Biochemist: The target is a DUF1801 domain-containing protein from Maritimibacter, possibly one domain of a longer chain. Its sequence is MAGKAETDDMKALAQRLVAIIHAALPDATLGQKWNAPSFAVAGRDLITLNLPPKGGQVRVIFHRGAKAKDTDTGARLIDEPEGRLTWPSDQRAIACFKLGEDIDGDWLSRVCQNWVRAAALG
The binder is a nanobody, numbered here sequentially along the chain rather than by an antibody scheme, and the starting sequence is QVQLVESGGGLVQPGGRLRLSCAASGFTSPILLMQWYRQSPGTERELVAAILLDTGRTDYGDSVKGRFTISRDNAKTTVYLEMNSLKPEDTATYYCSAFSNFQFYWGRGTQVTVSS

Predicted starting complex, target first:
């Protein structure tokens, strides 16, 4: 019972993020992988969203799929000079969004476009 | 109870046409996106067409571009798939999907068979 209103608000935030990403990527197809929304370009799933069980944030996850080789050398797939991404590895990055924050749609759009462009080159 | 009900499938000759419908009911949150997928035995489910219900933006699988058209009714509770110039390779079960409340929902499917 506690947290139901917050869960609904988190889902609404997540859907707004989906809309921003989809508008930023005219060549992406929104589908699903493992019951999560996933954006694919040229048949490659590159961006997904999740709501962690602990709540508090929506995560936009930038990746190159399970089969792509990845490293953790500091050679990040894209340059993101504002330092707003978290990098679990060189080819995996996470943007976090919380309730009550203004969504910087321009920043998110640029990151999505840069990610797709960089992923297409490798 | 959320439901997606497909209809309009059937048997048709090559070159024929069909119109599929998917009626959505029981949704308490806005539906952002509705899609048609198809699957033949022994294959993975493939995206056929998609429509964003707020903007009307559409997307199509490469194999159906120019032949199929997705559209929506004014109430945004039903989507249609107009299928023209049908080919034997279009034979499949066609499934409706909806994205609402950060979840994907699926209908039970309708069979389309294209055979001479």
């Amino acid at each position: 019972m506690a947290g139901k209103a917050e869960t609904d608000d988190m889902k609404a935030l997540a859907q707004r993020l989906v809309a921003i990403i989809h508008a930023a990527l005219p060549d992406a197809t929104l589908g699903q992988k493992w019951n999560a929304p996933s954006f694919a370009v040229a048949g490659r799933d590159l961006i997904t969203l999740n709501l962690p069980p602990k709540g508090g944030q929506v995560r936009v996850i930038f990746h190159r799929g399970a089969k792509a080789k990845d490293t953790d050398t500091g050679a990040r797939l894209i340059d993101e000079p504002e330092g707003r991404l978290t990098w679990p590895s060189d080819q995996r990055a996470i943007a976090c969004f919380k309730l009550g924050e203004d969504i910087d749609g321009d920043w998110l759009s640029r990151v999505c476009q840069n990610w797709v462009r960089a992923a297409a080159l490798g | 109870q959320v439901q997606l009900v497909e209809s309009g499938g059937g048997l048709v000759q090559p070159g024929g046409r069909l119109r599929l419908s998917c009626a959505a009911s029981g949704f308490t949150s806005p539906i952002l996106l509705m899609q048609w997928y198809r699957q033949s035995p022994g294959t993975e489910r493939e995206l056929v067409a998609a429509i964003l219900l707020d903007t009307g933006r559409t997307d199509y699988g490469d194999s159906v571009k120019g032949r199929f058209t997705i559209s929506r009714d004014n109430a945004k509770t039903t989507v249609y798939l107009e299928m023209n110039s049908l080919k034997p390779e279009d034979t499949a079960t066609y499934y409706c999907s909806a994205f609402s409340n950060f979840q994907f929902y699926w209908g039970r499917g309708t069979q389309v068979t294209v055979s001479s």
Every structure and every binding outcome we discuss is computed; nothing here has been measured.

Biochemist: The first candidate makes one edit in CDR2, the second binding loop: L52→R. Is it predicted to be a help, a hindrance, or neither for binding the target?

Structural biologist: Neither, really; predicted binding stays about the same, so the working design keeps L52. In that design L52 packs against the target's H22, and the arginine still does. Around it, the contacts are reshuffled. The binder's R57 loses its hydrogen bonds to the backbone of H22 and L25, along with its packing on H22. In exchange, the binder's D59 hydrogen-bonds to the target's T29, the backbone of P30 hydrogen-bonds to Q15, and F102 reaches V18. My inference is that these gains and losses roughly cancel.

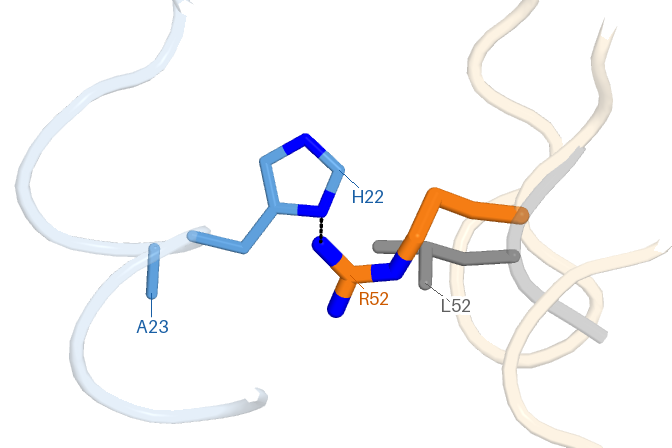
Close-up of L52→R, with the old side chain in gray, the new one in orange and the target's H22 and A23 in blue. Throughout, dashed lines are the polar contacts of just the one model drawn; the discussion ignores those that don't recur across predictions.

Biochemist: Staying in CDR2, the next candidate is T55→I, a polar side chain swapped for a greasy one. Does it gain or lose predicted affinity compared with the working design?

Structural biologist: It loses affinity, by the prediction, and the working design keeps T55. The contacts don't explain why. T55 has no steady contact with the target to begin with, and the isoleucine isn't placed reliably enough for its surroundings to be read. All we can say is that the added hydrophobic bulk finds no visible partner on the target.

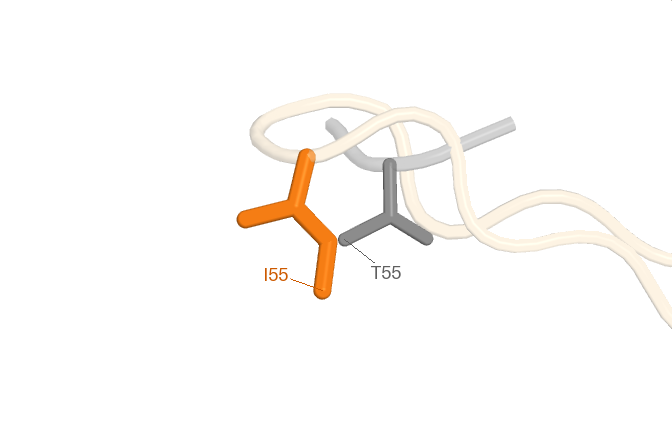
Close-up of T55→I, where no target residue is close enough to be drawn.

Biochemist: Back to position 52, this time with lysine: L52→K. Better binder, worse binder, or equivalent?

Structural biologist: Worse binder, as modelled, so leucine stays. L52's packing on the target's H22 can't be confirmed for the lysine, because the model doesn't settle on a dependable arrangement. It's tempting to blame the positive charge, but arginine carries the same charge at this position and is predicted to be neutral. Charge alone therefore can't be the reason, and the contacts don't tell us what separates the two.

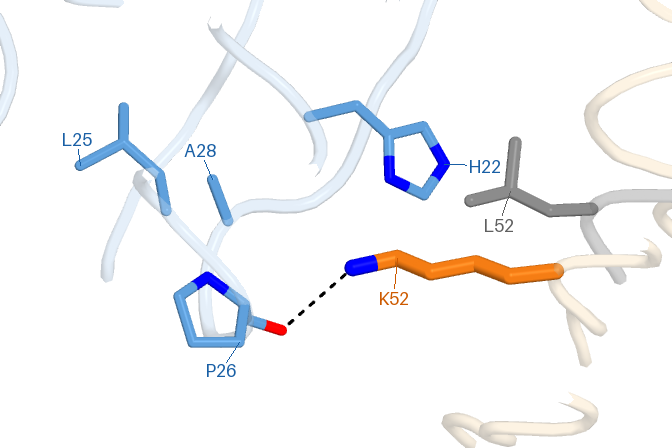
Close-up of L52→K with the target's H22, L25, P26 and A28.

Biochemist: The next candidate carries two edits at once: L32→R in CDR1 and F104→Q in CDR3. Is complex formation favoured or disfavoured?

Structural biologist: Strongly disfavoured, according to the prediction, and neither edit is kept. In the working design L32 packs on the target's V18, while F104 packs on G31, Q32 and P37. Neither replacement has a trustworthy placement. The likely reason is that both edits put polar side chains where hydrophobic ones had been making contact. Since they were made together, we can't say which does more of the damage.

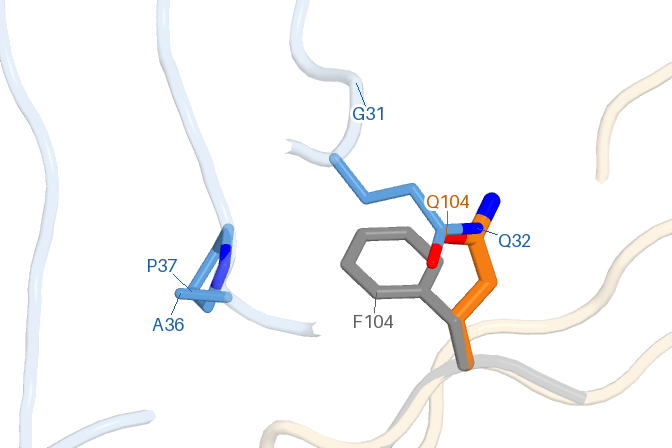
Close-up of F104→Q, the variant laid onto the earlier design's pose, with the target's G31, Q32, A36 and P37.

Biochemist: Now R57→Y, in CDR2 again. Would you call that a help, a hindrance, or neither?

Structural biologist: A hindrance, and a large one in the prediction; R57 stays. This arginine is busy in the working design. Its side chain hydrogen-bonds to the backbone of the target's H22, L25, P26 and A28, and to the side chain of H22, and it also packs on H22 and P26. The tyrosine has no reliable placement, so none of that can be counted on. Tyrosine is polar at its tip but lacks arginine's charge and its capacity for several hydrogen bonds at once, which probably accounts for the loss.

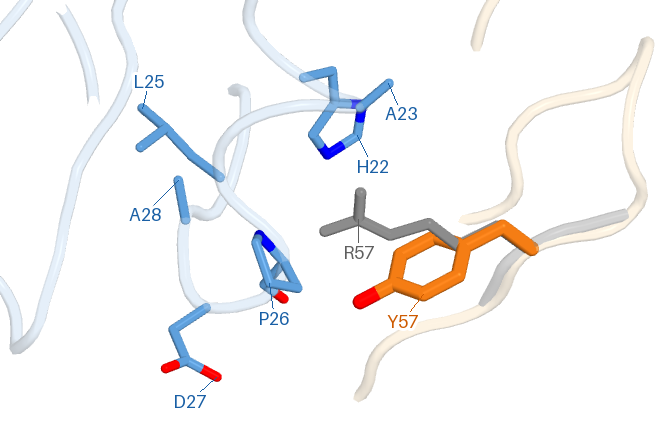
Close-up of R57→Y, the variant laid onto the earlier design's pose, with the target's H22, A23, L25, P26, D27 and A28.

Biochemist: Next is D59→W, at the far end of CDR2, trading a small acidic residue for a large aromatic one. Does it gain or lose affinity?

Structural biologist: It gains affinity, in the prediction, and W59 becomes part of the working design. D59 has only marginal contact with the target's A28 and T29, whereas the tryptophan packs firmly on T29. Elsewhere, F99 and F104 both pick up packing on L30, and F102 reaches V18. There is a cost: R57 gives up its hydrogen bonds to the backbone of H22 and L25 and its packing on H22. A plausible reading is that the large aromatic surface, together with the extra hydrophobic contacts, outweighs those losses.

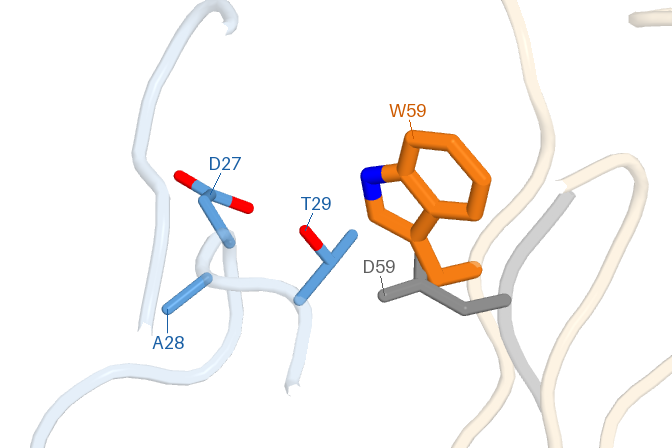
Close-up of D59→W with the target's D27, A28 and T29.

Biochemist: On to CDR3, with F99→W. It's still aromatic, only bigger. Better binder, worse binder, or equivalent?

Structural biologist: Worse binder, by a wide margin in the model, so F99 stays. The phenylalanine now packs on the target's Q15, V18, L30 and P37. The tryptophan can't be placed with any certainty among them. Both residues are aromatic and largely hydrophobic, so size is the obvious suspect: the bulkier side chain may simply not fit there.

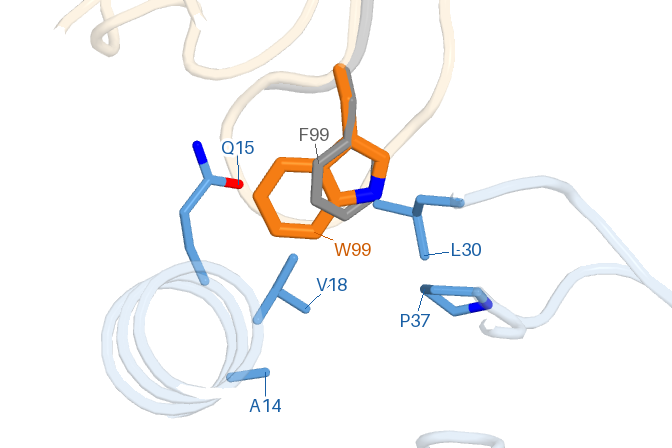
Close-up of F99→W, the variant laid onto the earlier design's pose, with the target's A14, Q15, V18, L30 and P37.

Biochemist: And the opposite direction at the same position, F99→L? Is complex formation favoured or disfavoured?

Structural biologist: Disfavoured, and again the predicted drop is large; F99 remains. The same four target residues are at stake, and the leucine has no dependable placement against them either. Leucine is hydrophobic but smaller, and it has no ring. Taken with the tryptophan result, this suggests that the position wants a side chain of about phenylalanine's size.

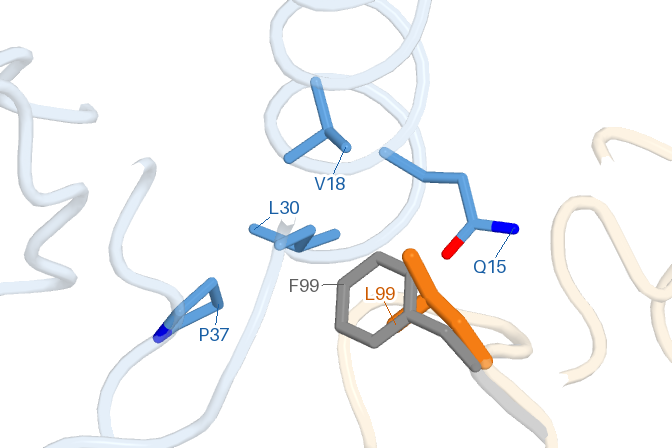
Close-up of F99→L, the variant laid onto the earlier design's pose, with the target's Q15, V18, L30 and P37.

Biochemist: Let's return to position 52 with an aromatic: L52→F. A help, a hindrance, or neither?

Structural biologist: A help, and a big one by the prediction. F52 joins W59 in the working design. Both the old leucine and the new phenylalanine pack on the target's H22, so the partner is unchanged. What the phenylalanine adds is an aromatic ring that can lie against the histidine's own ring, which may make for a better match. R57 also forms a salt bridge with the target's D27, while F102 loses its packing on V18.

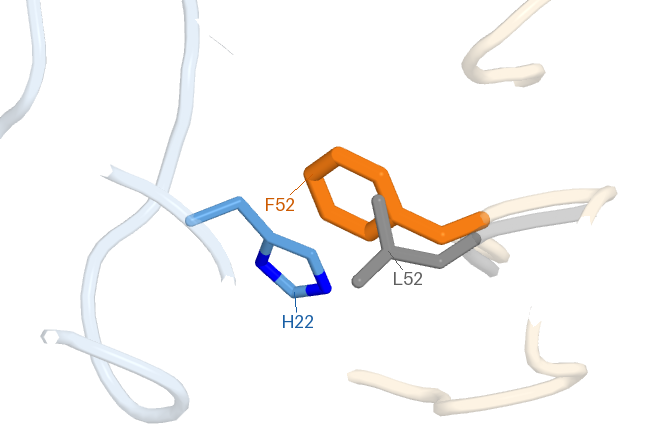
Close-up of L52→F with the target's H22.

Biochemist: The next candidate is F102→H, in CDR3. Does it gain or lose affinity against the working design?

Structural biologist: It loses affinity, heavily, in the prediction, and F102 is retained. The histidine still packs on the target's K11, A14, P37, L49 and L51, just as the phenylalanine does. What disappears is the hydrogen bond from this residue's backbone to Q15. Q103 also loses its hydrogen bond to K11, and F99 its packing on Q15, while N101 gains packing on K11. Histidine is the more polar ring, so it probably suits this mostly hydrophobic patch less well even when it touches the same residues.

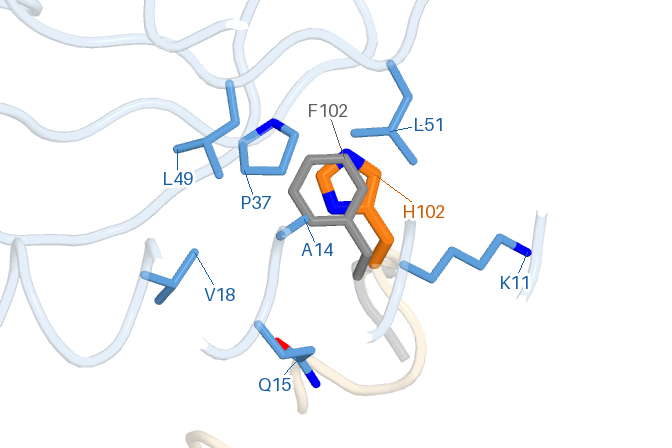
Close-up of F102→H with the target's K11, A14, Q15, V18, P37, L49 and L51.

Biochemist: In CDR1, L32→G takes the side chain away altogether. Better, worse, or equivalent?

Structural biologist: Worse binder, and far worse as computed; L32 stays. The leucine packs on the target's Q15 and V18, and the glycine keeps only a faint contact with Q15. Other contacts go too: R57's hydrogen bond to the backbone of P26 and its salt bridge with D27, and Q103's hydrogen bond to K11. The simplest inference is that glycine has no side chain with which to cover V18.

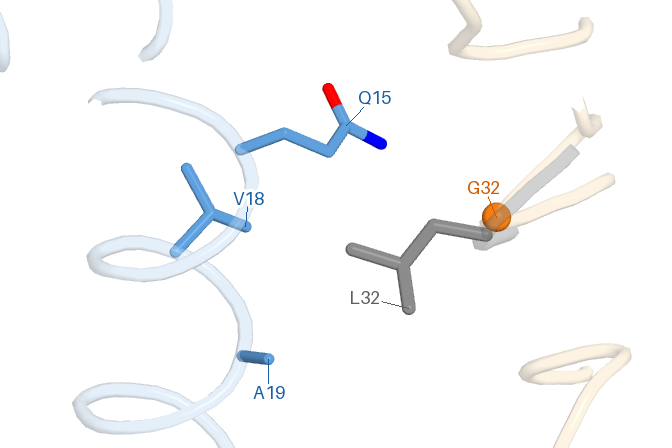
Close-up of L32→G with the target's Q15, V18 and A19.

Biochemist: Here's another double: R57→F in CDR2 with F104→L in CDR3. Is complex formation favoured or disfavoured?

Structural biologist: Disfavoured, in the prediction, and both original residues stay. In the working design R57 packs on the target's P26, hydrogen-bonds to its backbone and forms the salt bridge with D27, while F104 packs on L30, G31, Q32 and P37. In the variant the binder sits differently on the target: F57 packs on the target's D102, and L104 on H22, A23 and P26. The phenylalanine can't replace arginine's charged contacts, which may contribute, but with two edits and a changed pose we can't assign the loss to either one.

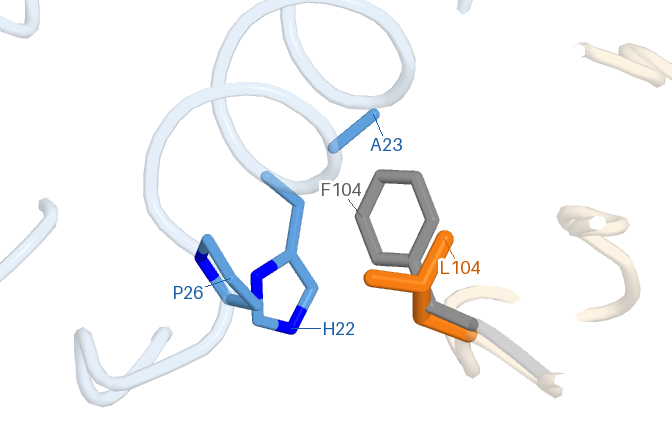
Close-up of F104→L, the old binder laid onto the new pose, with the target's H22, A23 and P26.

Biochemist: Position 102 again, now keeping it hydrophobic: F102→L. A help, a hindrance, or neither?

Structural biologist: A hindrance, with a large predicted loss, so F102 stays. The leucine packs on the target's K11, A14, Q15, P37 and L51, but it no longer packs on L49, and the backbone hydrogen bond to Q15 is gone. R57 loses its hydrogen bond to the backbone of P26 and its salt bridge with D27, and F99 its packing on Q15. Leucine is hydrophobic enough, so the likely shortfall is its smaller, ringless side chain.

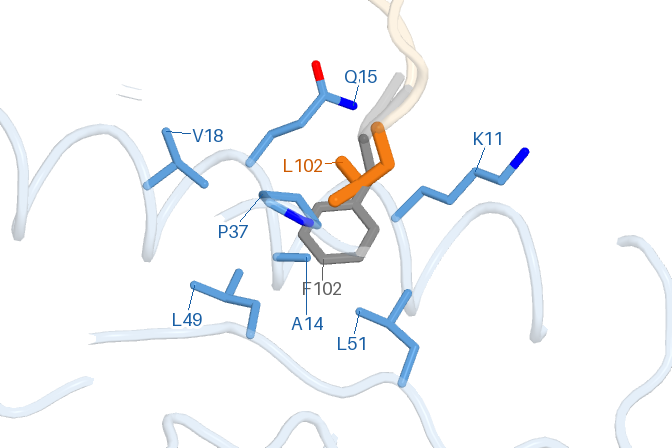
Close-up of F102→L with the target's K11, A14, Q15, V18, P37, L49 and L51.

Biochemist: Now a pair in CDR1: S29→T and L32→M. Does this candidate gain or lose affinity?

Structural biologist: It gains affinity, by the prediction, and both edits enter the working design. M32 keeps the leucine's packing on the target's Q15 and V18 and extends it to A19. F102 also packs on V18 again. The binder's residue 29 has no steady contact with the target either before or after. Methionine's longer, flexible hydrophobic side chain is a reasonable explanation for the added contact, but the edits were never separated, so the gain belongs to the pair.

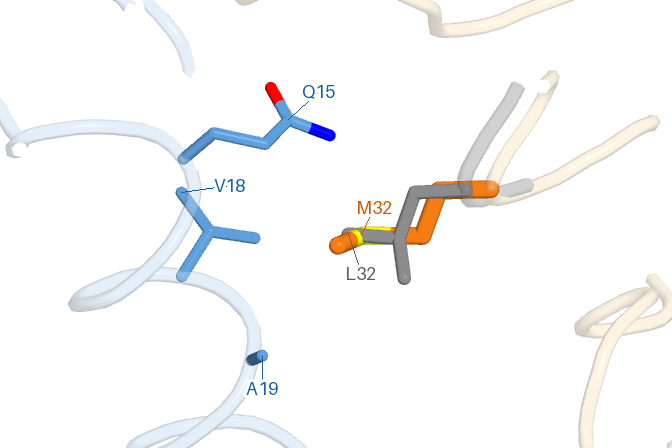
Close-up of L32→M with the target's Q15, V18 and A19.

Biochemist: With those edits in place, F102→H comes up once more. Better binder, worse binder, or equivalent?

Structural biologist: Worse binder, again by a large predicted margin, and F102 stays. The histidine packs on the target's K11, A14, P37, L49 and L51 but loses V18, as well as the backbone hydrogen bond to Q15. Q103's hydrogen bond to K11 goes too, and R57's new packing on H22 doesn't make up for it. The earlier inference still fits: a more polar ring is a poor substitute here.

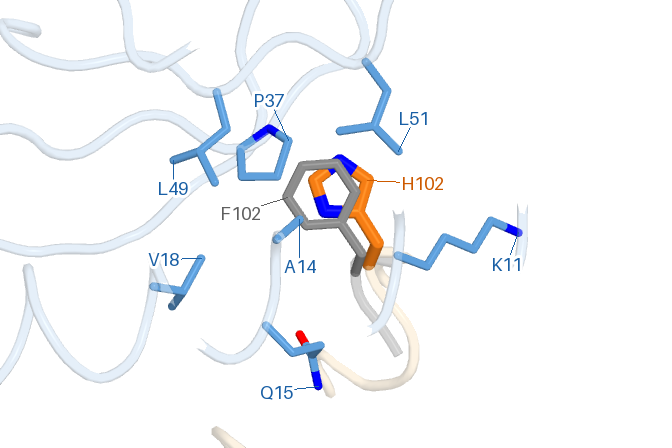
Close-up of F102→H in the updated working design, with the target's K11, A14, Q15, V18, P37, L49 and L51.

Biochemist: What if F102→H is combined with R57→K, which preserves the positive charge in CDR2? Is complex formation favoured or disfavoured?

Structural biologist: Strongly disfavoured, the model says, and neither edit is adopted. R57 packs on the target's P26 in the working design; K57 packs on H22 instead. H102 shows the same losses as before: V18, the backbone hydrogen bond to Q15, and Q103's hydrogen bond to K11. F102→H is predicted to be very harmful by itself, so the lysine at least doesn't rescue it. Whether R57→K would hurt alone remains open.

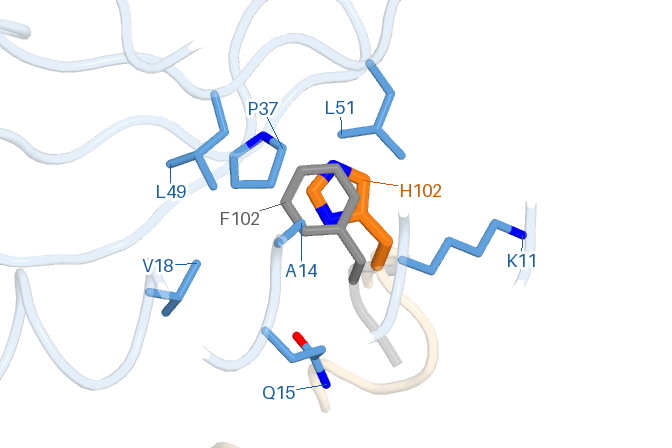
Close-up of F102→H in the candidate that also carries R57→K, with the target's K11, A14, Q15, V18, P37, L49 and L51.

Biochemist: So which design comes out on top?

Structural biologist: The one carrying S29→T, L32→M, L52→F and D59→W. It is predicted to bind far better than the start, with a confidently modelled interface. Its sequence is QVQLVESGGGLVQPGGRLRLSCAASGFTTPIMLMQWYRQSPGTERELVAAIFLDTGRTWYGDSVKGRFTISRDNAKTTVYLEMNSLKPEDTATYYCSAFSNFQFYWGRGTQVTVSS

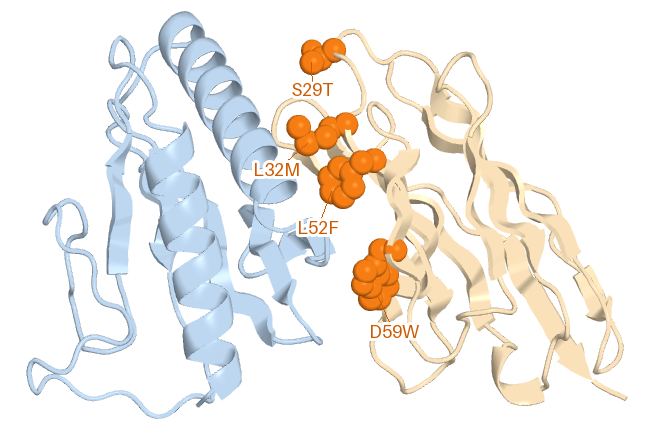
The whole final complex, with the target in pale blue, the binder in pale orange and the side chains that differ from the start as orange spheres.

Biochemist: What does this target want from a binder, then?

Structural biologist: The predictions favor a mostly hydrophobic, aromatic-rich surface. In CDR3, keep phenylalanine at 99 and 102. At 99, both a larger and a smaller side chain are predicted to be very costly; at 102, so are histidine and leucine. F102 covers the target's K11, A14, V18, P37, L49 and L51, and its backbone bonds to Q15. Phenylalanine also looks sensible at 104, against L30, G31, Q32 and P37, though its replacements were only tried alongside other edits.

Biochemist: And the other two loops?

Structural biologist: In CDR2, the predictions favor an aromatic at 52 against H22 and tryptophan at 59 against T29. Lysine at 52 is best avoided, and arginine there brings no gain. Keep R57: tyrosine is predicted to be much worse, while phenylalanine and lysine were tested only in combinations. Leave T55 alone too, even though the contacts don't say why. In CDR1, position 32 needs a hydrophobic side chain over Q15 and V18. Glycine is predicted to fail badly there, arginine did poorly as part of a pair, and methionine did well, but only together with S29→T.